# Side-chain swaps in a minibinder against a kelch-type β-propeller

A tryptophan on a β-strand is the most distinctive residue of this site, where it lies among leucines, a valine and a phenylalanine, with charged loops nearby. The target is a galactose oxidase/kelch β-propeller protein from Oligohymenophorea, possibly a single domain of it, and the binder is a 70-residue helical miniprotein. All structures and binding effects here are computed, and however reasonable they look, none has been measured.

Target sequence: MHSDRDELAVTLGNDNCLYAIGGFGGENQTSLDSAERFNLKTLKWEKIASMNVKRRALTAVCLPDGIYAIGGFDGQNYLSSVEKYDENLNKWIFLSPLNHPRCTFSSIISPDFKYIYAIGGFNNRPLDTVERYSVVTENWEVINIMPNKRFMHNCILIQQQVYSNQNSPYIYKENY

Starting binder: MSAEELLKKAAEKAKKQGVEVTESLYDLVLRVIEKLRKQGRKVSKSEAIALLFAASTSRGLKHMSKFLRS

Structure prediction before any mutation:
């Protein structure tokens, strides 16, 4: 990784690269918009396009159509914005935003790859809401149905074990 | 800095970010770092953290194991 990063999002892409996205750090110790990918076959880093927005304490997931970077904190504001990395263009493209800005939350994808769930997090206070993105409608909606805890643990362990431990309220930790 | 010292610091950071760093995962990544250094690659603390993240995934673990045998 070409830059040190705290509170980054990490996800495995469709190209067998590990993506390291956003976070906090760099020379100025600020929220980052930069991203890099680690080729698992060659064990080499490659810089990719920066996101449109600086994001720390964001989440990222990989769907068949690309890498999604969701929410976070830019140093001033909690973010509702969502971006998708288009590998062919080497660009991040804004998608429909979350209804509630959030950082320090969990994201999972449904087994059929049709939905992304954004769960809990922090926005000046702990959030108890869940939002669901539909790939078909391309919109987020707040839902009343909490995912089953056992299902959630199994999905997180299989897909993105790192972020399952970020369920702690942001305000109970130091500045990240 | 030795590979072991580097990885110890990286593991402390990765654990705070939610990576379960088992002894077997630690040993795997240590061997990867040592091999990369013998090949002339510089390995930063941030890169060591990323290797720990990768090793926690099934695909990353598979590729690193294959790298060690090559």
């Amino acid at each position: 990784m070409h830059s040190d990063r705290d509170e980054l999002a990490v996800t495995l892409g469709n190209d067998n690269c590990l993506y390291a996205i956003g976070g906090f750090g760099g020379e100025n110790q600020t929220s980052l918009d930069s991203a890099e990918r680690f080729n698992l076959k060659t064990l080499k880093w490659e810089k990719i396009a920066s996101m449109n927005v600086k994001r720390r304490a964001l989440t990222a997931v990989c769907l068949p159509d690309g890498i999604y970077a969701i929410g976070g904190f830019d140093g001033q504001n909690y973010l509702s914005s969502v971006e998708k990395y288009d590998e062919n263009l080497n660009k991040w493209i804004f998608l429909s935003p979350l209804n509630h800005p959030r950082c320090t939350f969990s994201s999972i994808i449904s087994p059929d790859f049709k939905y992304i769930y954004a769960i809990g997090g922090f926005n000046n206070r702990p959030l108890d809401t869940v939002e669901r993105y539909s790939v078909v409608t391309e919109n987020w909606e707040v839902i009343n149905i909490m995912p089953n805890k056992r299902f959630m643990h199994n999905c997180i362990l299989i897909q993105q074990q790192v972020y399952s431990n970020q369920n702690s309220p942001y305000i109970y930790k130091e500045n990240y | 800095m030795s590979a072991e010292e580097l990885l110890k610091k990286a593991a402390e950071k990765a654990k705070k970010q939610g990576v379960e760093v088992t002894e077997s995962l630690y040993d795997l990544v240590l061997r990867v770092i040592e091999k990369l250094r013998k090949q002339g690659r510089k390995v930063s603390k941030s890169e060591a953290i990323a290797l720990l993240f990768a090793a926690s995934t099934s695909r990353g673990l598979k590729h690193m194991s294959k790298f060690l045998r090559s």

At the start, the binder's third helix lies against target V10, F38 and W45, and its fourth reaches L12, L40 and L43. Every swap is in the binder, and each variant is compared with the parent, the best design up to that point.

## The acidic loop and the hydrophobic strands

Q17K, in helix 1, is expected to leave affinity about unchanged. The glutamine only grazes target residues 5 to 8, whereas lysine hydrogen-bonds to the R5 backbone, pairs with D6 and rests on L8. Binder K13 already pairs with D6, so a second charge may add little. The parent stays.

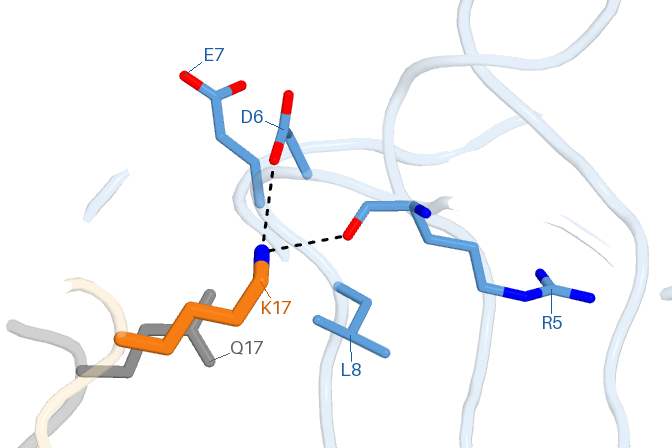
Q17K beside target R5, D6, E7 and L8, with the old side chain gray, the new one orange and target residues blue. In every panel, a dashed line is a polar contact in that particular model; some don't hold up in repeat predictions, and the text doesn't count them.

H63M, in helix 4, is predicted to be harmless, though no improvement. Methionine keeps the histidine's contact with target L40 and adds N16. The binder shifts and gains contacts elsewhere, including a salt bridge from its K13 to target D4, but the swap is not kept.

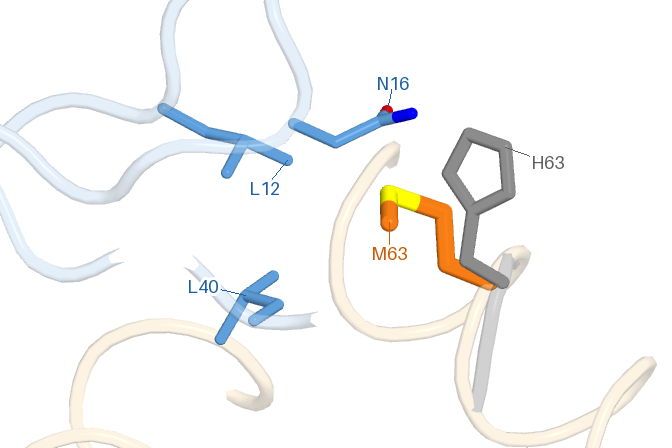
H63M near target L12, N16 and L40, with the old binder laid onto the new pose.

With K13R and F53E together, computed binding goes down. In the parent, K13 pairs with target D6 and F53, in helix 3, lies on V10; the variant has no reliable pose. A carboxylate facing hydrophobic residues is a plausible cause, but the swaps are not separated, and both are dropped.

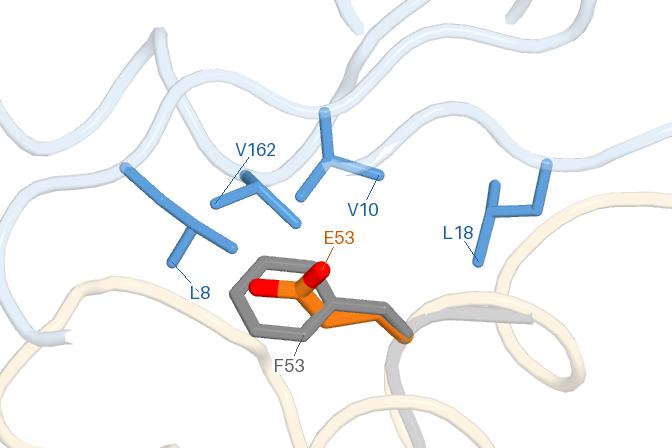
F53E near target L8, V10, L18 and V162, with the variant laid onto the earlier pose.

For F53Y, the predicted effect is neutral. The pose moves, but tyrosine sits on target V10 as phenylalanine does, suggesting that the ring matters more than the hydroxyl. F53 remains.

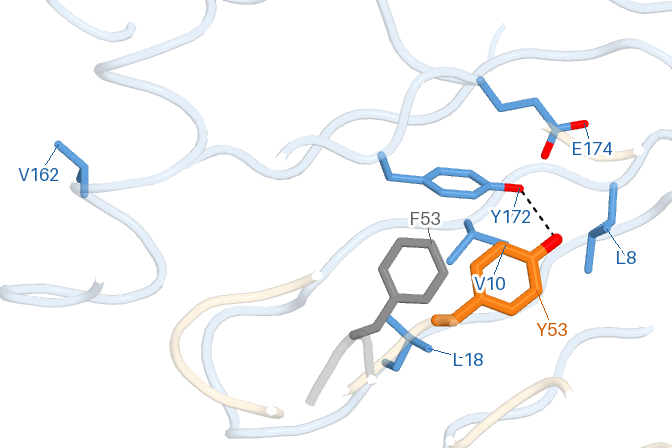
F53Y with target L8, V10, L18, V162, Y172 and E174.

E47L, also in helix 3, leaves computed binding about level. Leucine retains the glutamate's contact with target W45 and adds F38 in a shifted pose. The aromatic pair apparently accepts either side chain, and the parent is unchanged.

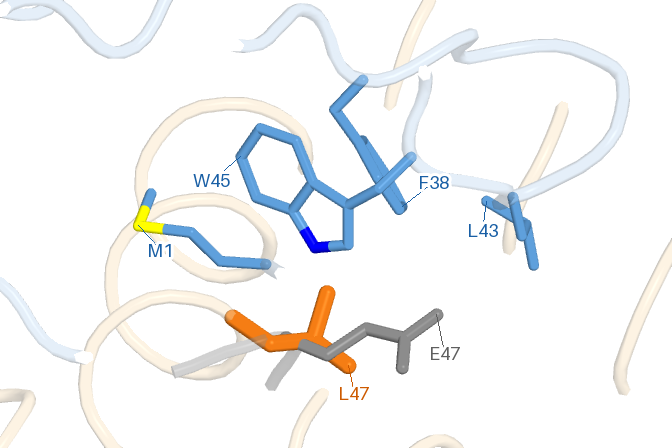
E47L with target M1, F38, L43 and W45.

## The binder's loops and fourth helix

T57F is expected to enhance affinity. The threonine, in the loop before helix 4, makes no steady target contact, while phenylalanine lies against T11, L12 and L18. As the pose adjusts, binder F53 also reaches L18. The ring probably covers hydrophobic surface that threonine leaves exposed, and this variant becomes the parent.

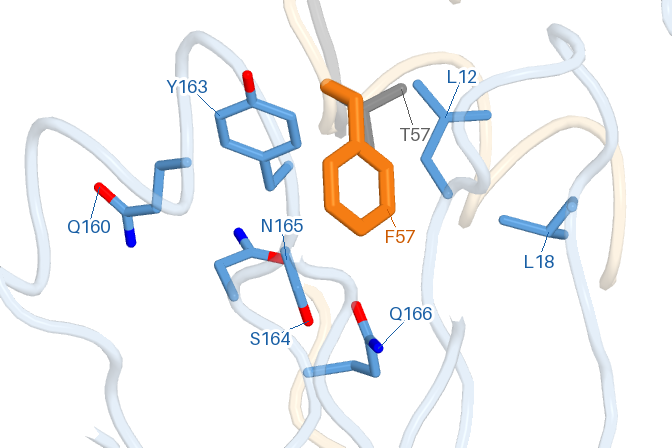
T57F with target L12, L18, Q160 and Y163 to Q166.

G18A is predicted to be very harmful and is dropped. The glycine, in the loop after helix 1, has no lasting target contact, yet with alanine no dependable pose emerges. Contacts do not explain this; the turn may need a backbone shape that glycine adopts most easily.

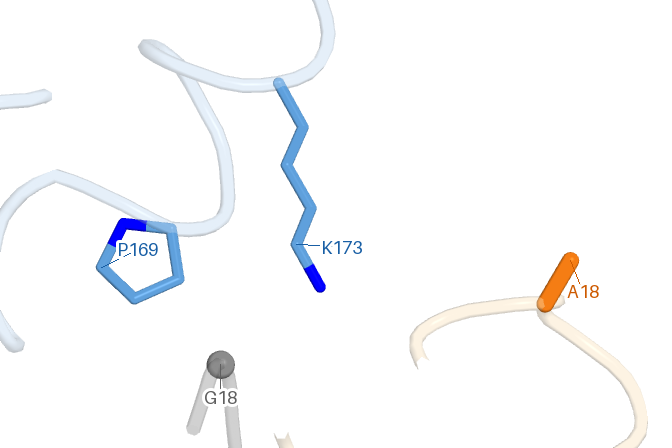
G18A near target P169 and K173, with the variant laid onto the earlier pose.

Computed binding falls sharply with H63L, which is also discarded. In this parent, the histidine hydrogen-bonds to the backbone of target L40 and touches L40 and K41; with leucine, the pose is uncertain. Methionine lacks that hydrogen bond too and is tolerated in the earlier parent, so leucine's branched shape may be at fault.

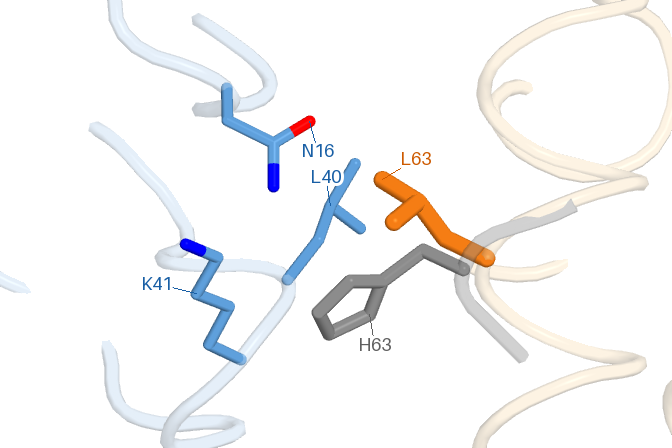
H63L with target N16, L40 and K41.

The predicted effect of K13R with S58E is positive. Arginine forms salt bridges with both target D4 and D6, where lysine reaches only D6. At the start of helix 4, serine's contact with target Q161 gives way to glutamate resting on Q160, with a hydrogen bond from its backbone. The broad guanidinium group suits two nearby carboxylates, but the pose shifts and neither swap can be credited alone. Both enter the parent.

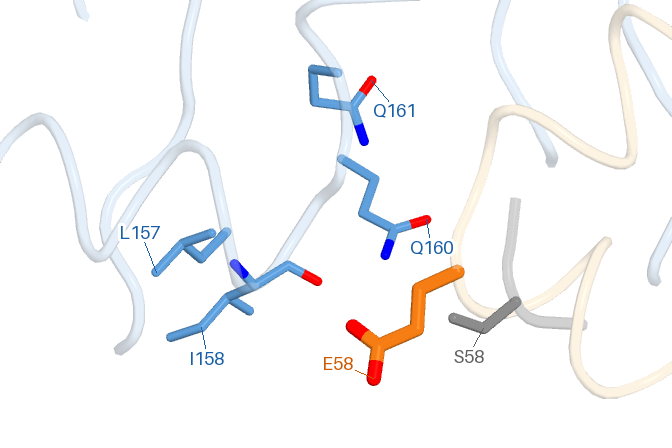
S58E with target L157, I158, Q160 and Q161.

R41L with R59F is expected to reduce affinity greatly. In the parent, loop residue R41 hydrogen-bonds to the backbone of target T42, while R59 in helix 4 lies on L12 and bonds to N16 and the G13 backbone. Neither new side chain can donate such bonds, and the variant has no trustworthy pose. Each swap's share is unknown, and both arginines stay.

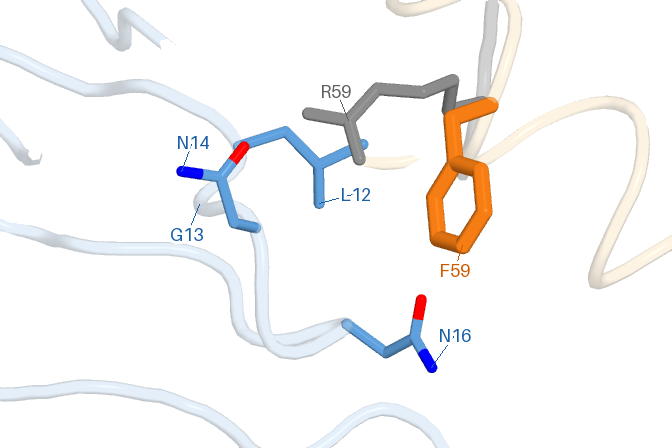
R59F with target L12, G13, N14 and N16.

For G18V, the predicted effect is strongly negative, so glycine remains. Glycine just brushes target Y163; valine meets Q161, but the binder moves and its R13 loses the salt bridge to D6. Together with the alanine result, this suggests a turn with little tolerance for a side chain.

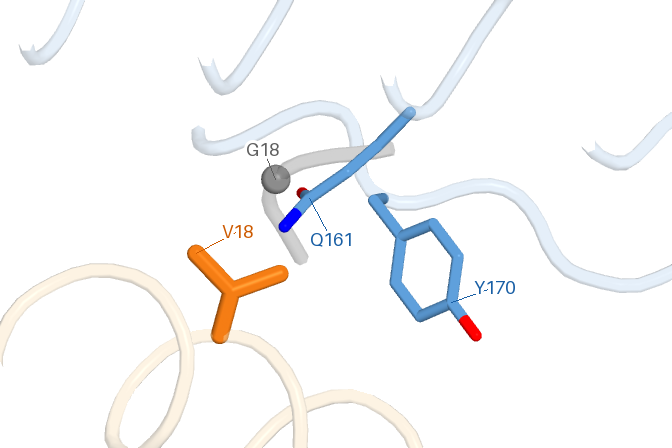
G18V near target Q161 and Y170, with the old binder laid onto the new pose.

F57N sends computed binding far down. Of the phenylalanine's target partners T11, L12 and L18, asparagine keeps only L12, and in the shifted pose binder S46 loses its hydrogen bond to the M1 backbone. A small amide seems a poor cover for these leucines.

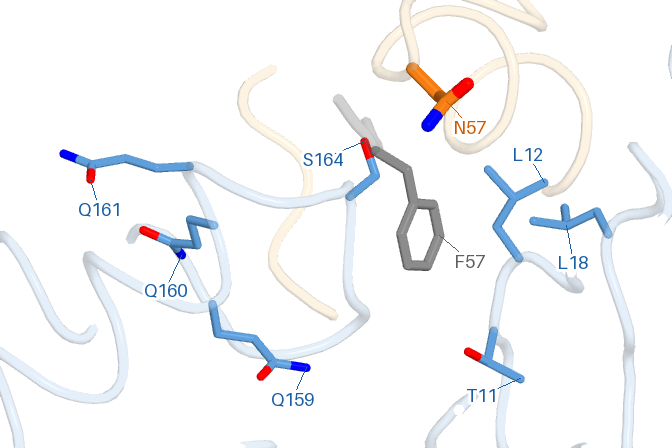
F57N with target T11, L12, L18, Q159 to Q161 and S164.

F57H is likewise predicted to be very harmful. Histidine also holds only target L12, with a shift and the same lost bond at binder S46. A ring alone appears insufficient: the position seems to need hydrophobic bulk, and F57 is retained.

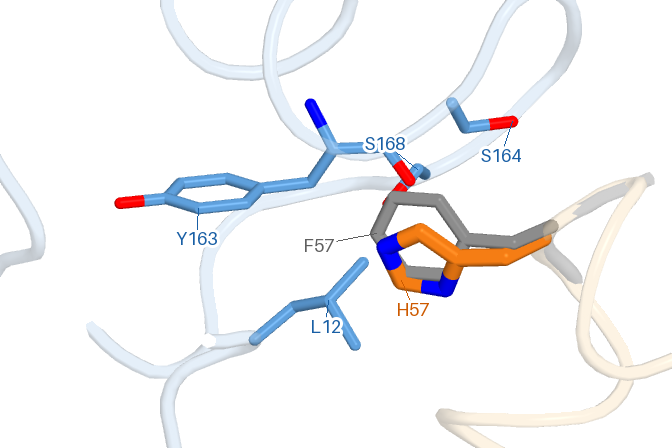
F57H near target L12, Y163, S164 and S168, with the old binder laid onto the new pose.

R41Y is expected to reduce affinity substantially and is not kept. The arginine's hydrogen bond to the target T42 backbone disappears, and tyrosine only skims L43 as the binder shifts. A long, flexible donor probably suits this stretch of backbone better than a rigid ring.

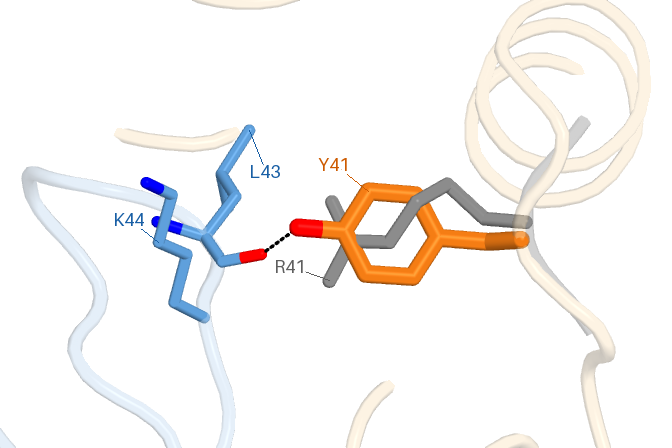
R41Y near target L43 and K44, with the old binder laid onto the new pose.

## The target's N-terminal segment and the interface rim

With S46L, in helix 3, computed binding drops steeply. Serine hydrogen-bonds to target W45 and the M1 backbone; leucine gives up both to lie on R5 and L8. The binder moves and its F57 leaves L18, suggesting that the small hydroxyl helps seat the helix. S46 stays.

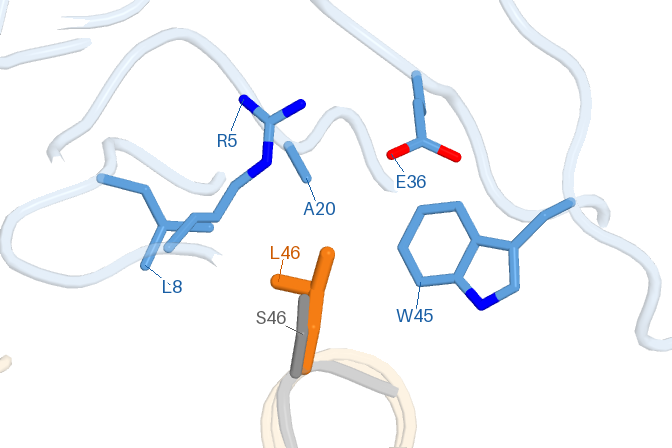
S46L near target R5, L8, A20, E36 and W45, with the old binder laid onto the new pose.

Q17L is expected to enhance affinity greatly. Glutamine makes only glancing contact with target R5 and L8, whereas leucine settles against L8. Lysine also reaches L8 in an earlier parent without benefit, so a fully nonpolar partner may be what counts. The pose shifts and binder L51 leaves F38, so one contact may not explain the whole gain. This variant becomes the parent.

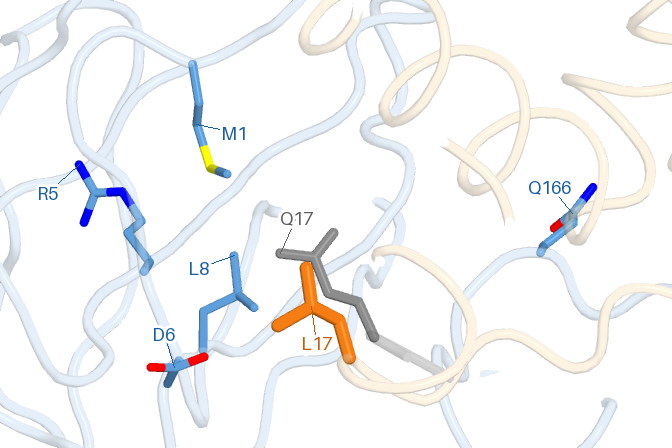
Q17L with target M1, R5, D6, L8 and Q166.

S56F, at the end of helix 3, is predicted to be severely harmful and is dropped. Serine lightly touches target Y163, S164 and N165, and phenylalanine finds no steady partner. Such faint contacts hardly explain the loss; the ring may crowd the binder's own turn.

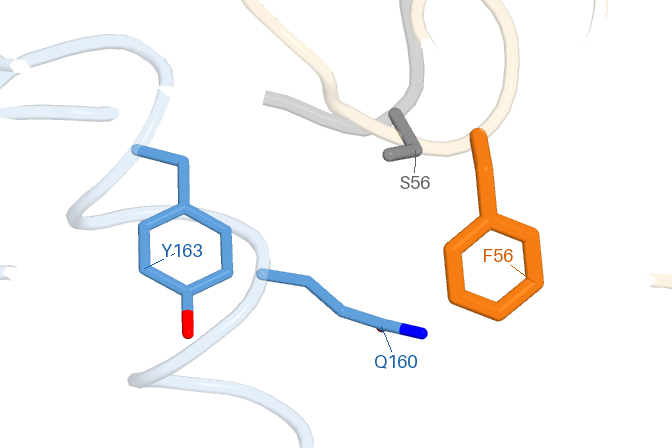
S56F with target Q160 and Y163.

K62E makes no appreciable difference to computed binding. The pose shifts, but neither side chain at this helix 4 position holds a target contact, which probably explains the tolerance of reversed charge. The parent stands.

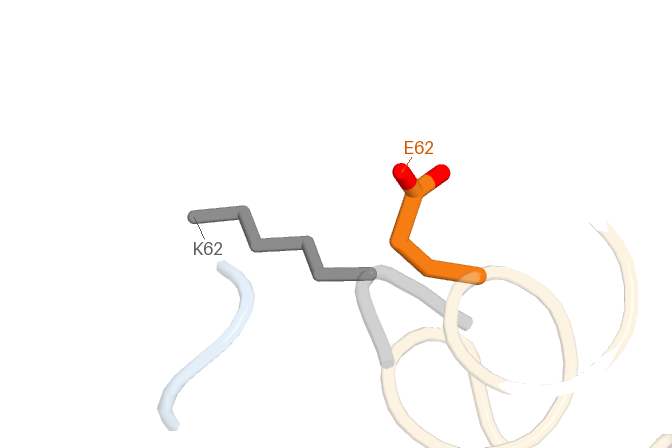
K62E, with no target residue close enough to be drawn.

## What the target wants

The best design carries K13R, Q17L, T57F and S58E. Its modelled interface is confident, and it is predicted to bind far better than the start.

Final binder: MSAEELLKKAAERAKKLGVEVTESLYDLVLRVIEKLRKQGRKVSKSEAIALLFAASFERGLKHMSKFLRS

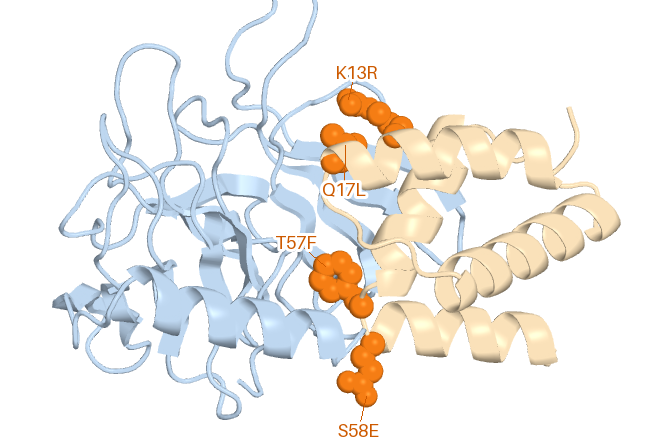
The final complex, with the target pale blue, the binder pale orange and side chains that differ from the start as orange spheres.

The predictions favor hydrophobic cover for the target's leucines: phenylalanine at binder position 57 over L12 and L18, leucine at 17 against L8, and an aromatic ring at 53 on V10. Around these they favor specific polar contacts: a small hydroxyl at 46 for target M1 and W45, arginine at 41 for the backbone around T42 and L43, and histidine at 63 beside L40, where methionine is also tolerated. Binder R13 facing target D4 and D6, E58 at the rim, and R59 at G13 and N16 belong to the favored design, though these positions change only in paired swaps.

The predictions argue against replacing binder G18, placing small or polar residues at 57, putting bulk at 46 or 56, or using tyrosine at 41 or leucine at 63. Extra contacts alone, as with Q17K and E47L, need not raise computed binding.